# Side-chain replacements in a minibinder against a putative pre-16S rRNA nuclease

The target is a putative pre-16S rRNA nuclease from Gammaproteobacteria.

Target sequence, possibly one domain of the protein: MPEAADRTLLGFDLGTHRIGVAIGQELTQSARPLTTIQRKNRQADWQQIETLLQEWGAEAAVVGIPLQQDGSEQEMSRLSRKFSNQLRGRFNLTVYEVDERLTSVEAESIIRNNRGQRRSMEERDIDAIAATRILQSWFNL

Starting minibinder sequence: SEEEEARRVLLRFLDVARRLMEKEIALAPAGSTPEQRATRIATFAADLVEYWDRSVRQLPERLAQ

Computed backbone of the complex, before any changes:
Amino acid sequence: MPEAADRTLLGFDLGTHRIGVAIGQELTQSARPLTTIQRKNRQADWQQIETLLQEWGAEAAVVGIPLQQDGSEQEMSRLSRKFSNQLRGRFNLTVYEVDERLTSVEAESIIRNNRGQRRSMEERDIDAIAATRILQSWFNL
Amino acid sequence: SEEEEARRVLLRFLDVARRLMEKEIALAPAGSTPEQRATRIATFAADLVEYWDRSVRQLPERLAQ
Repeated sequence: MPEAADRTLLGFDLGTHRIGVAIGQELTQSARPLTTIQRKNRQADWQQIETLLQEWGAEAAVVGIPLQQDGSEQEMSRLSRKFSNQLRGRFNLTVYEVDERLTSVEAESIIRNNRGQRRSMEERDIDAIAATRILQSWFNL
Repeated sequence: SEEEEARRVLLRFLDVARRLMEKEIALAPAGSTPEQRATRIATFAADLVEYWDRSVRQLPERLAQ
């Protein structure tokens, strides 16, 4: 199958109060932290998400699904799948879901390196880095 | 040959860089600030550096030395 993929994608890490956002390129198979979106009244700021999609020309998204260690669903798993469906419906966006358990080894290395090299990381930076880990994991599949 | 493989990796990198640059030019939003444009360029550059590093790691060891 020919590899002509050149899409720009956003990665999302849905949390209770914040959404971590990453940006990635299929051409380079690389992902980077982009920003963190605050959730007001537990609702996503859809205007900010739309602005990011337009600014970066994103054609697809990847959403992390935080399954429990044994693979069972939890409340955040359901909310993350709901978020994926909202992205699809609101923006006619292709959305991929990634099992966050698949990211643990590589993600720990990324998080550890950032904390060891950047002593003053804010918690919002951590969310965006988690989203980067999610998007990179999808590229690695 | 091994030389042909190294040449193909370099040519692929140059093609990826060109396509990514063309995509950035096509997406440049009207009214963007110099700071916004600088951030986009820095992101673009970092993506290319990471891609190059990965490409070099995939070359046969004899050619990479």

Nothing here is measured at the bench; both the structures and the effects on binding are computed predictions.

1. T39S/A46D in the binder: likely a far better binder than the starting sequence. In helix 2, Asp46 rests against target Arg32 as alanine did, though without alanine's backbone hydrogen bond, and Ser39 brushes target Trp56. Binder Gln36 and Phe44 gain contact with target Glu55 and Gln25, respectively. An acid beside arginine plausibly helps, but neither replacement is tested alone. This design becomes the template, the best so far, on which further replacements are made.

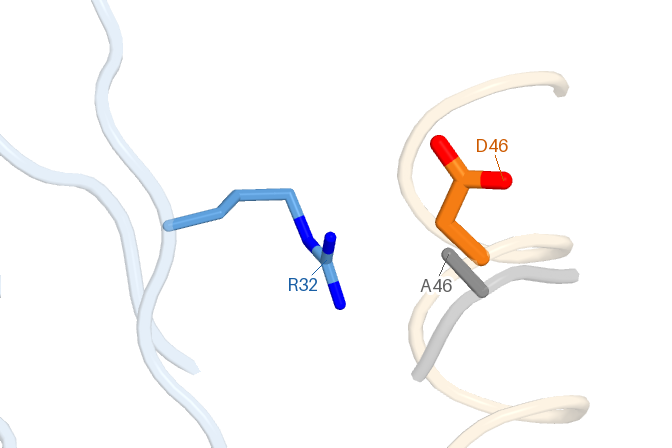
A46D beside target Arg32, with the old side chain in gray, the new one in orange and the target residue in blue. The close-ups each come from a single predicted structure, whose polar contacts are dashed; the text counts only contacts that most of the models share.

2. Predicted binding verdict, P29G/F44Y/E50D in the binder: improved. The shorter Asp50 keeps the salt bridge to target Arg32, while position 29 stays off the interface. Tyr44 only grazes target Gln25 and Trp56, where phenylalanine sat against Gln25, and binder Lys23 loses its hydrogen bond to target Thr8. These contacts do not explain the gain. All three replacements enter the template.

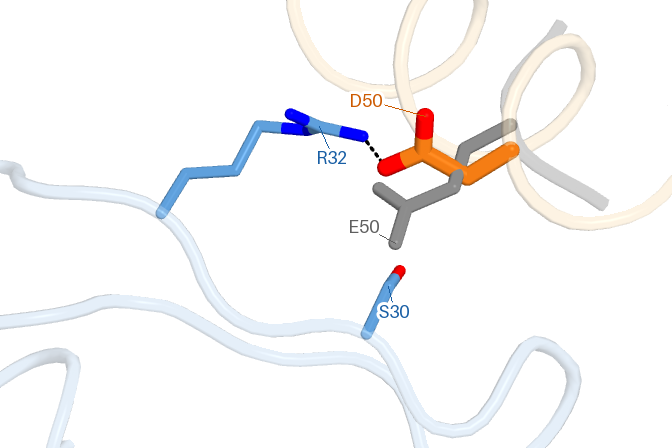
E50D with target Ser30 and Arg32.

3. Given R40K/T43W/D47Q, the model would expect diminished binding. Trp43 spreads over more of the target, and Lys40 swaps a hydrogen bond to the backbone of target Glu55 for a salt bridge. Gln47 hydrogen-bonds to target Thr28 but gives up aspartate's links to target Ser30 and Arg32. The lost polar contacts may outweigh the added packing, and the template stays.

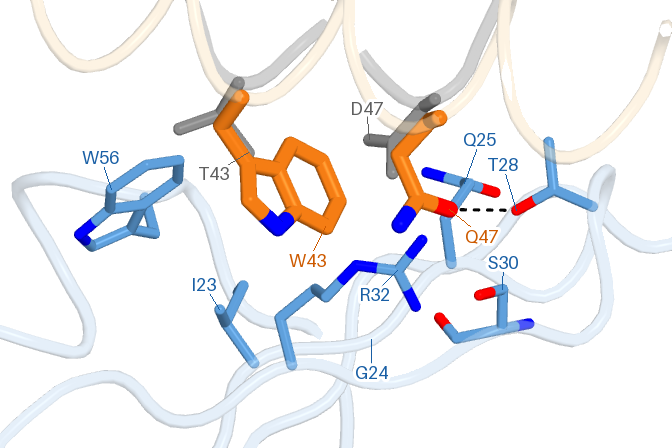
T43W/D47Q among target residues including Gln25, Thr28, Ser30, Arg32 and Trp56.

4. The complex between the target and the D53S/P60R variant is predicted to hold together far less tightly than the template's. The variant cannot be placed reliably on the target and is dropped. Neither helix 2 position had a lasting target contact, so the contacts offer no explanation.

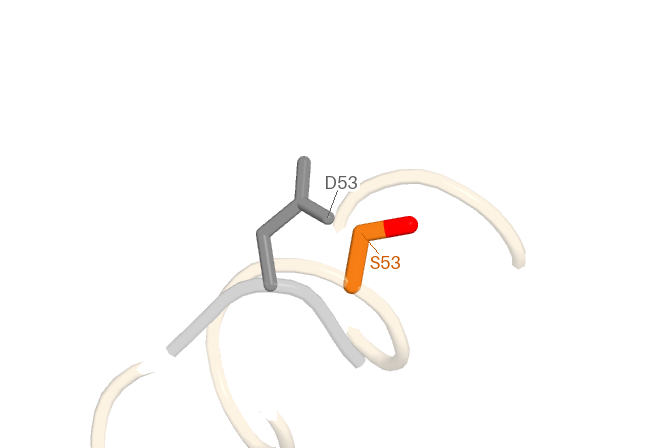
D53S laid onto the template's pose, with no target residue near enough to draw.

5. It is R19N/K23H that is being evaluated, and the result is expected to be a looser binder than the template. In helix 1, Asn19 still meets target Leu27 but loses the salt bridge to target Asp6. His23 also leaves Asp6, bonding instead to target Thr8 and the Trp56 backbone, and binder Asp50 loses its bridge to target Arg32. Long, positive side chains may suit the acidic target loop better. Neither replacement is kept.

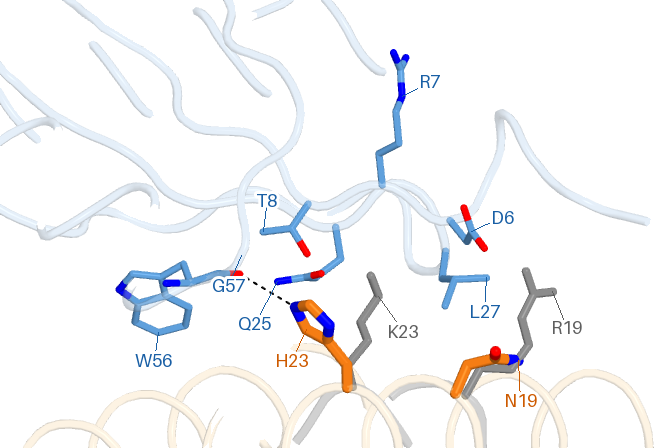
R19N/K23H with target Asp6, Thr8, Leu27 and Trp56.

6. Summary for R12S/Y44N/Y51N: a predicted setback. Ser12 loses a faint contact with target Leu27, Asn44 still skims target Gln25, and Asn51 still lies against target Thr28. The contacts change little, though the smaller side chains may bury less surface than the tyrosines did. The template is unchanged.

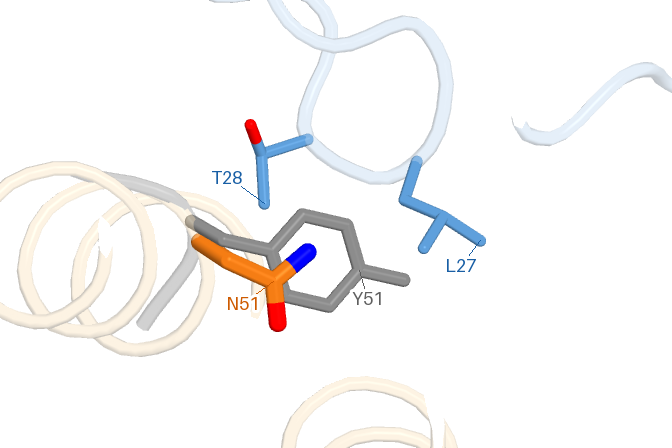
Y51N beside target Leu27 and Thr28.

7. R19F/T43V in the binder: likely a poorer binder than the template. Val43 meets target Trp56 much as threonine did. Phe19 lies against target Asp6 and Leu27 but cannot form arginine's salt bridge, and binder Lys23 loses its bond to the Asp6 backbone. Binder Leu20 and Asp47 also shed some packing. A weaker hold on target Asp6 is a plausible cost, and the design is set aside.

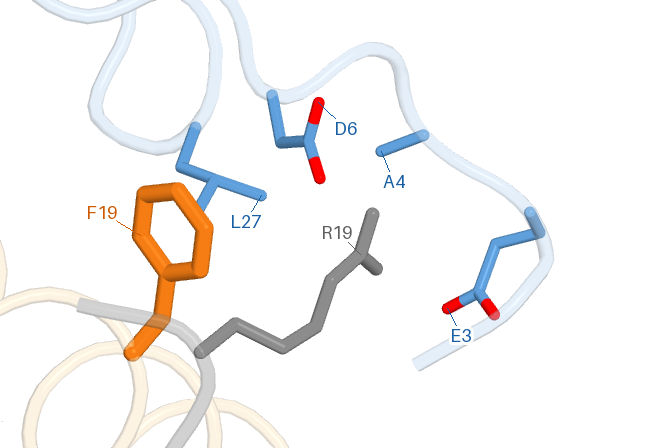
R19F with target Glu3, Ala4, Asp6 and Leu27.

8. Computed binding verdict, R19Y/D50N/Y51L in the binder: greatly worsened. Tyr19 hydrogen-bonds to the backbone of target Asp6 in place of the salt bridge. Asn50 loses the bridge to target Arg32 and only brushes target Ser30, while Leu51 stays against target Thr28. New hydrogen bonds elsewhere apparently cannot make up for removing charge pairs from both helices. The template stands.

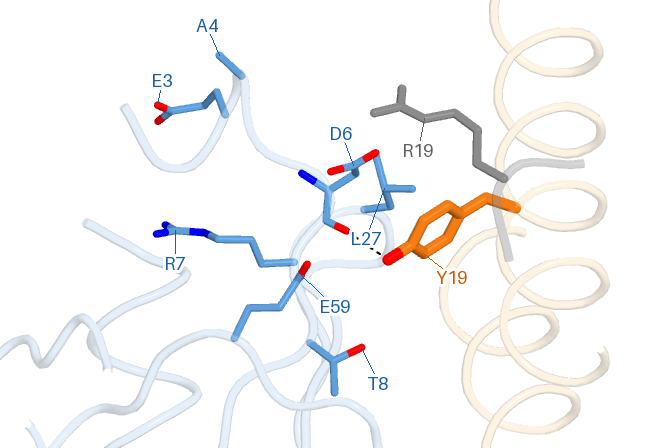
R19Y among target residues including Glu3, Asp6, Thr8 and Leu27.

9. Given L27H/D46E/Y51E, the model would expect sharply diminished binding. Binder His27 keeps leucine's contact with target Trp56, and Glu46 even adds a salt bridge to target Arg32. However, Glu51 scarcely reaches target Thr28, which also loses its packing with binder Asp47. Uncovering Thr28 and putting a more polar group beside Trp56 may cost more than the bridge returns. Nothing is carried forward.

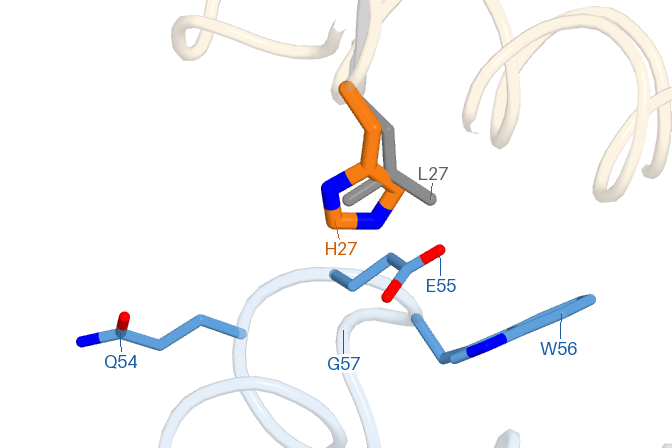
Binder L27H with target Gln54, Glu55, Trp56 and Gly57.

10. The complex between the target and the V16I/K23E/R54A variant is modelled as far weaker than the template's. No dependable arrangement emerges, so only the old contacts can guide us: Val16 met target Leu27, while Lys23 and Arg54 bonded to the target backbone at Asp6 and Thr28. Glutamate and alanine side chains cannot donate those bonds, and Glu23 might repel target Asp6. The template is retained.

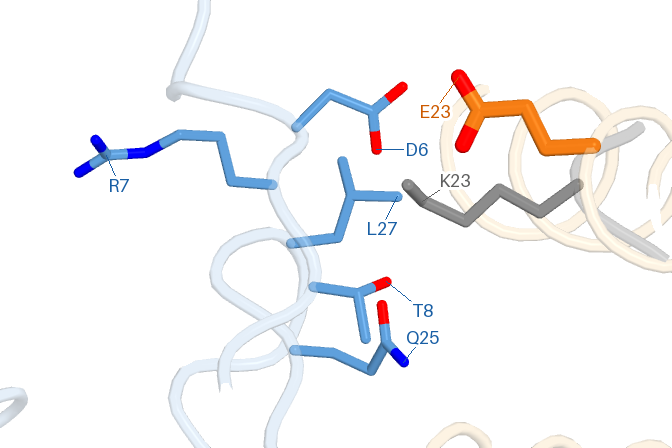
K23E laid onto the template's pose, near target Asp6, Arg7, Thr8, Gln25 and Leu27.

11. Under evaluation is R12I/R19E, and the predicted result is a far looser binder than the template. Ile12 makes no lasting target contact. Glu19 still lies against target Leu27, but it loses the salt bridge to target Asp6 and brings a negative charge close to target Glu3. Repulsion from this acidic loop is a likely contributor, and the design is discarded.

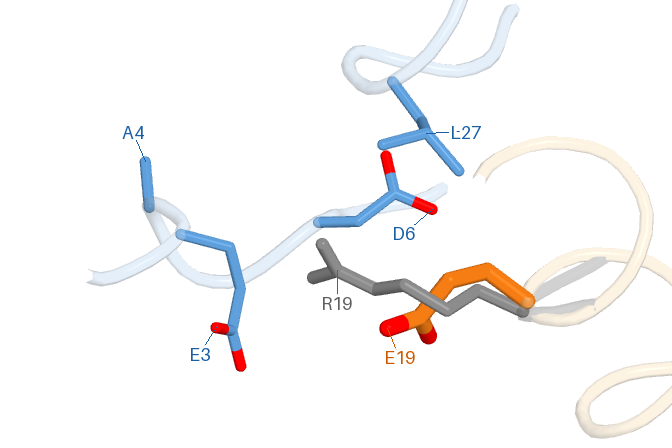
R19E with target Glu3, Ala4, Asp6 and Leu27.

12. Summary for L20Y/L27K/R40K: a large predicted setback. The variant's placement is too uncertain to read contacts from. In the template, which stays, binder Leu20 lies against target Gln25 and Leu27, while binder Leu27 and Arg40 meet target Trp56. Added bulk or charge could disrupt this packing. R40K also appears in design 3, but is isolated in neither.

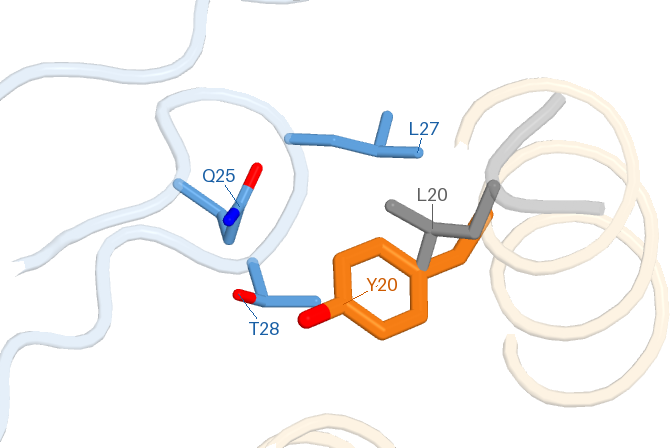
L20Y with target Gln25, Leu27 and Thr28.

13. K23R/Y44P/D46S in the binder: likely a far poorer binder than the template. The model finds no convincing way to seat it. Proline within helix 2 may distort the segment that presents much of the interface. The replacements could also disturb the contacts of Lys23 with target Asp6 and of Asp46 with target Arg32. None is kept.

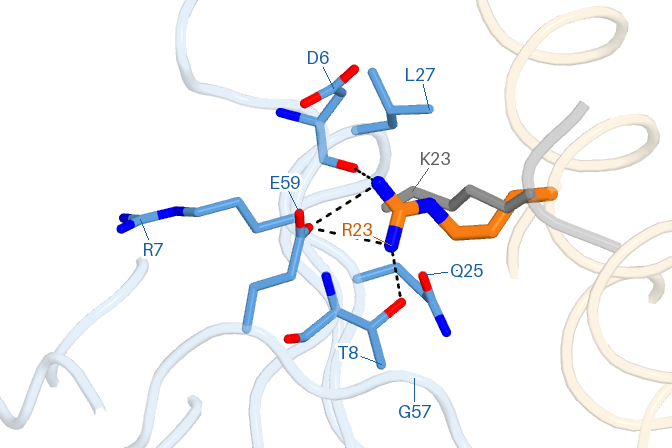
K23R among target residues including Asp6, Thr8, Gly57 and Glu59.

14. Modelled binding verdict, V16L/L20F in the binder: worsened. Both larger helix 1 side chains keep their predecessors' contacts around target Leu27, and Phe20 also reaches target Thr28. Binder Lys23 gains contact with target Thr8 and Leu27. No lost contact explains the decline, although the extra bulk may fit less comfortably. The template remains.

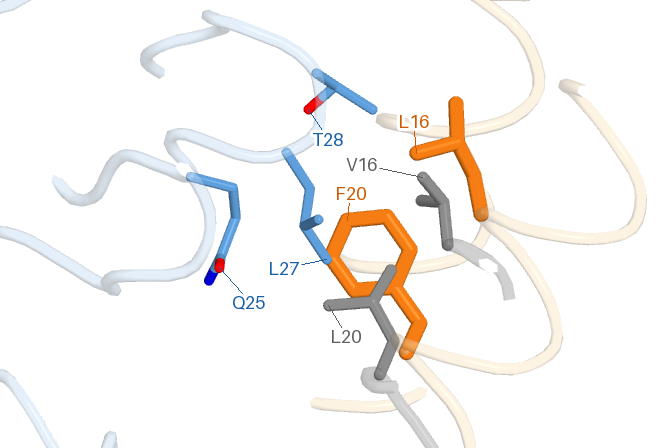
V16L/L20F with target Gln25, Leu27 and Thr28.

15. Given I25R/P60R, the model would expect improved binding. Neither position has a lasting target contact before or after, though binder Tyr44 now settles against target Gln25. The benefit may be indirect, perhaps through a more polar surface or steadier helices. P60R also occurs in the far poorer design 4, so it does not ensure a gain. This design becomes the template.

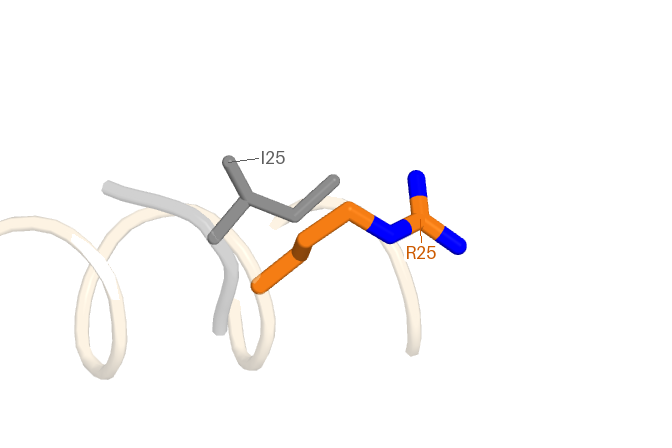
I25R, with no target residue near enough to draw.

16. The complex between the target and the R40Y/D50Y variant is predicted to be far less tight than the new template's. Tyr40 still meets target Glu55 and Trp56, but its hydrogen bond no longer goes to the Glu55 backbone. Tyr50 reaches target Ser30 and Gln136 at the expense of the Arg32 salt bridge. Binder Asp46 and Arg54 also lose hydrogen bonds. The rings seem to be poor substitutes for these charged residues and are not kept.

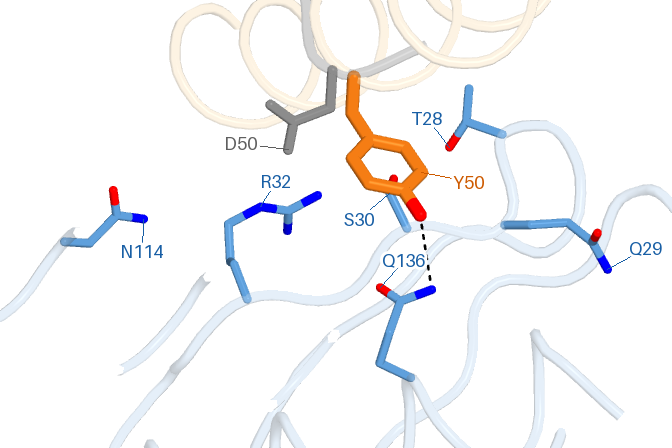
D50Y among target residues including Ser30, Arg32 and Gln136.

17. It is Q36F/R40E that is being evaluated, and the resulting binder is expected to be far looser than the template. Its position on the target is unresolved. Gln36 and Arg40 both met target Glu55, with arginine donating a hydrogen bond to its backbone. The Glu40 side chain cannot do this and may repel that acid. The template is unchanged.

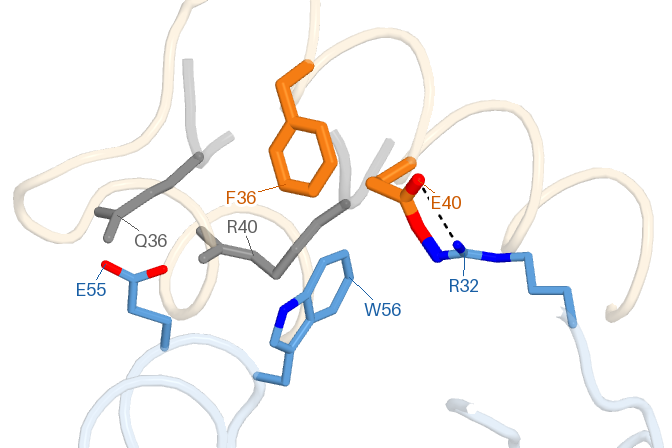
Q36F/R40E with target Arg32, Glu55 and Trp56.

18. Summary for L27F/D47N: a computed setback. Binder Phe27 extends from target Trp56 onto Glu55 and Gly57. Asn47 hydrogen-bonds to target Gln25, Arg32 and the Ser30 backbone, but forfeits the salt bridge, and binder Lys23 trades its bond to target Asp6 for a bridge to target Glu59. As in design 3, the charge at binder position 47 may matter more than added contacts. The template stays.

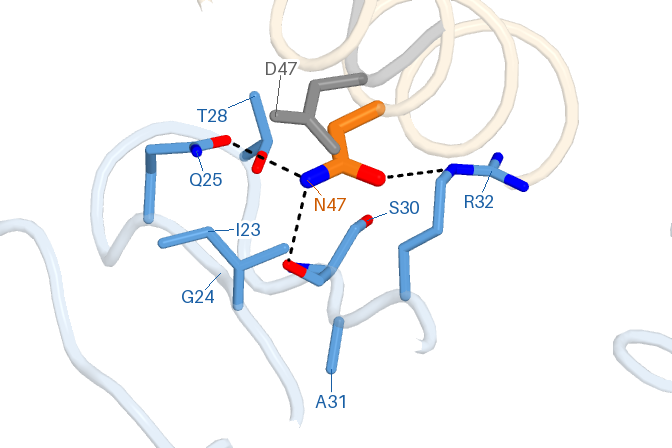
D47N among target residues including Gln25, Thr28, Ser30 and Arg32.

The best overall is design 15, which carries I25R/P29G/T39S/F44Y/A46D/E50D/P60R and is predicted to bind far better than the starting minibinder.

Final sequence: SEEEEARRVLLRFLDVARRLMEKERALAGAGSTPEQRASRIATYADDLVDYWDRSVRQLRERLAQ

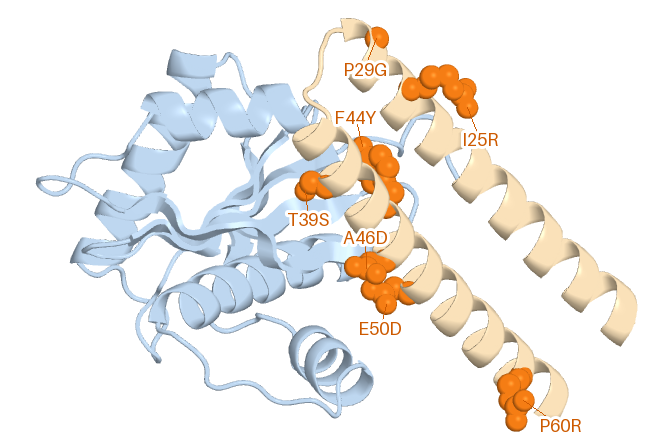
The final complex, with the target in pale blue, the binder in pale orange and the side chains that differ from the start as orange spheres.

Against this target, the predictions favor an acidic cluster on binder helix 2 around target Arg32. In the confidently modelled final interface, Asp47 and Asp50 form salt bridges to it, while Asp46 adds packing and a backbone hydrogen bond. They also favor long, positive side chains at binder Lys23, Arg40 and Arg54, which bond to the target backbone at Asp6, Glu55 and Thr28, respectively. Binder Arg19 appears to suit the acidic loop, although its salt bridge to target Asp6 is absent from the final model.

For packing, the predictions favor moderate aliphatic side chains on helix 1: binder Val16 and Leu20 against target Leu27, and binder Leu27 against target Trp56. On helix 2, Gln36, Thr43, Tyr44 and Tyr51 cover target Glu55, Trp56, Gln25 and Thr28, respectively. The predictions disfavor acids at binder positions 19, 23 and 40, neutral residues at 47 and 50, extra bulk at 16 and 20, loss of the ring at 51, and proline at 44. Every design combines replacements, so each of these preferences remains an inference.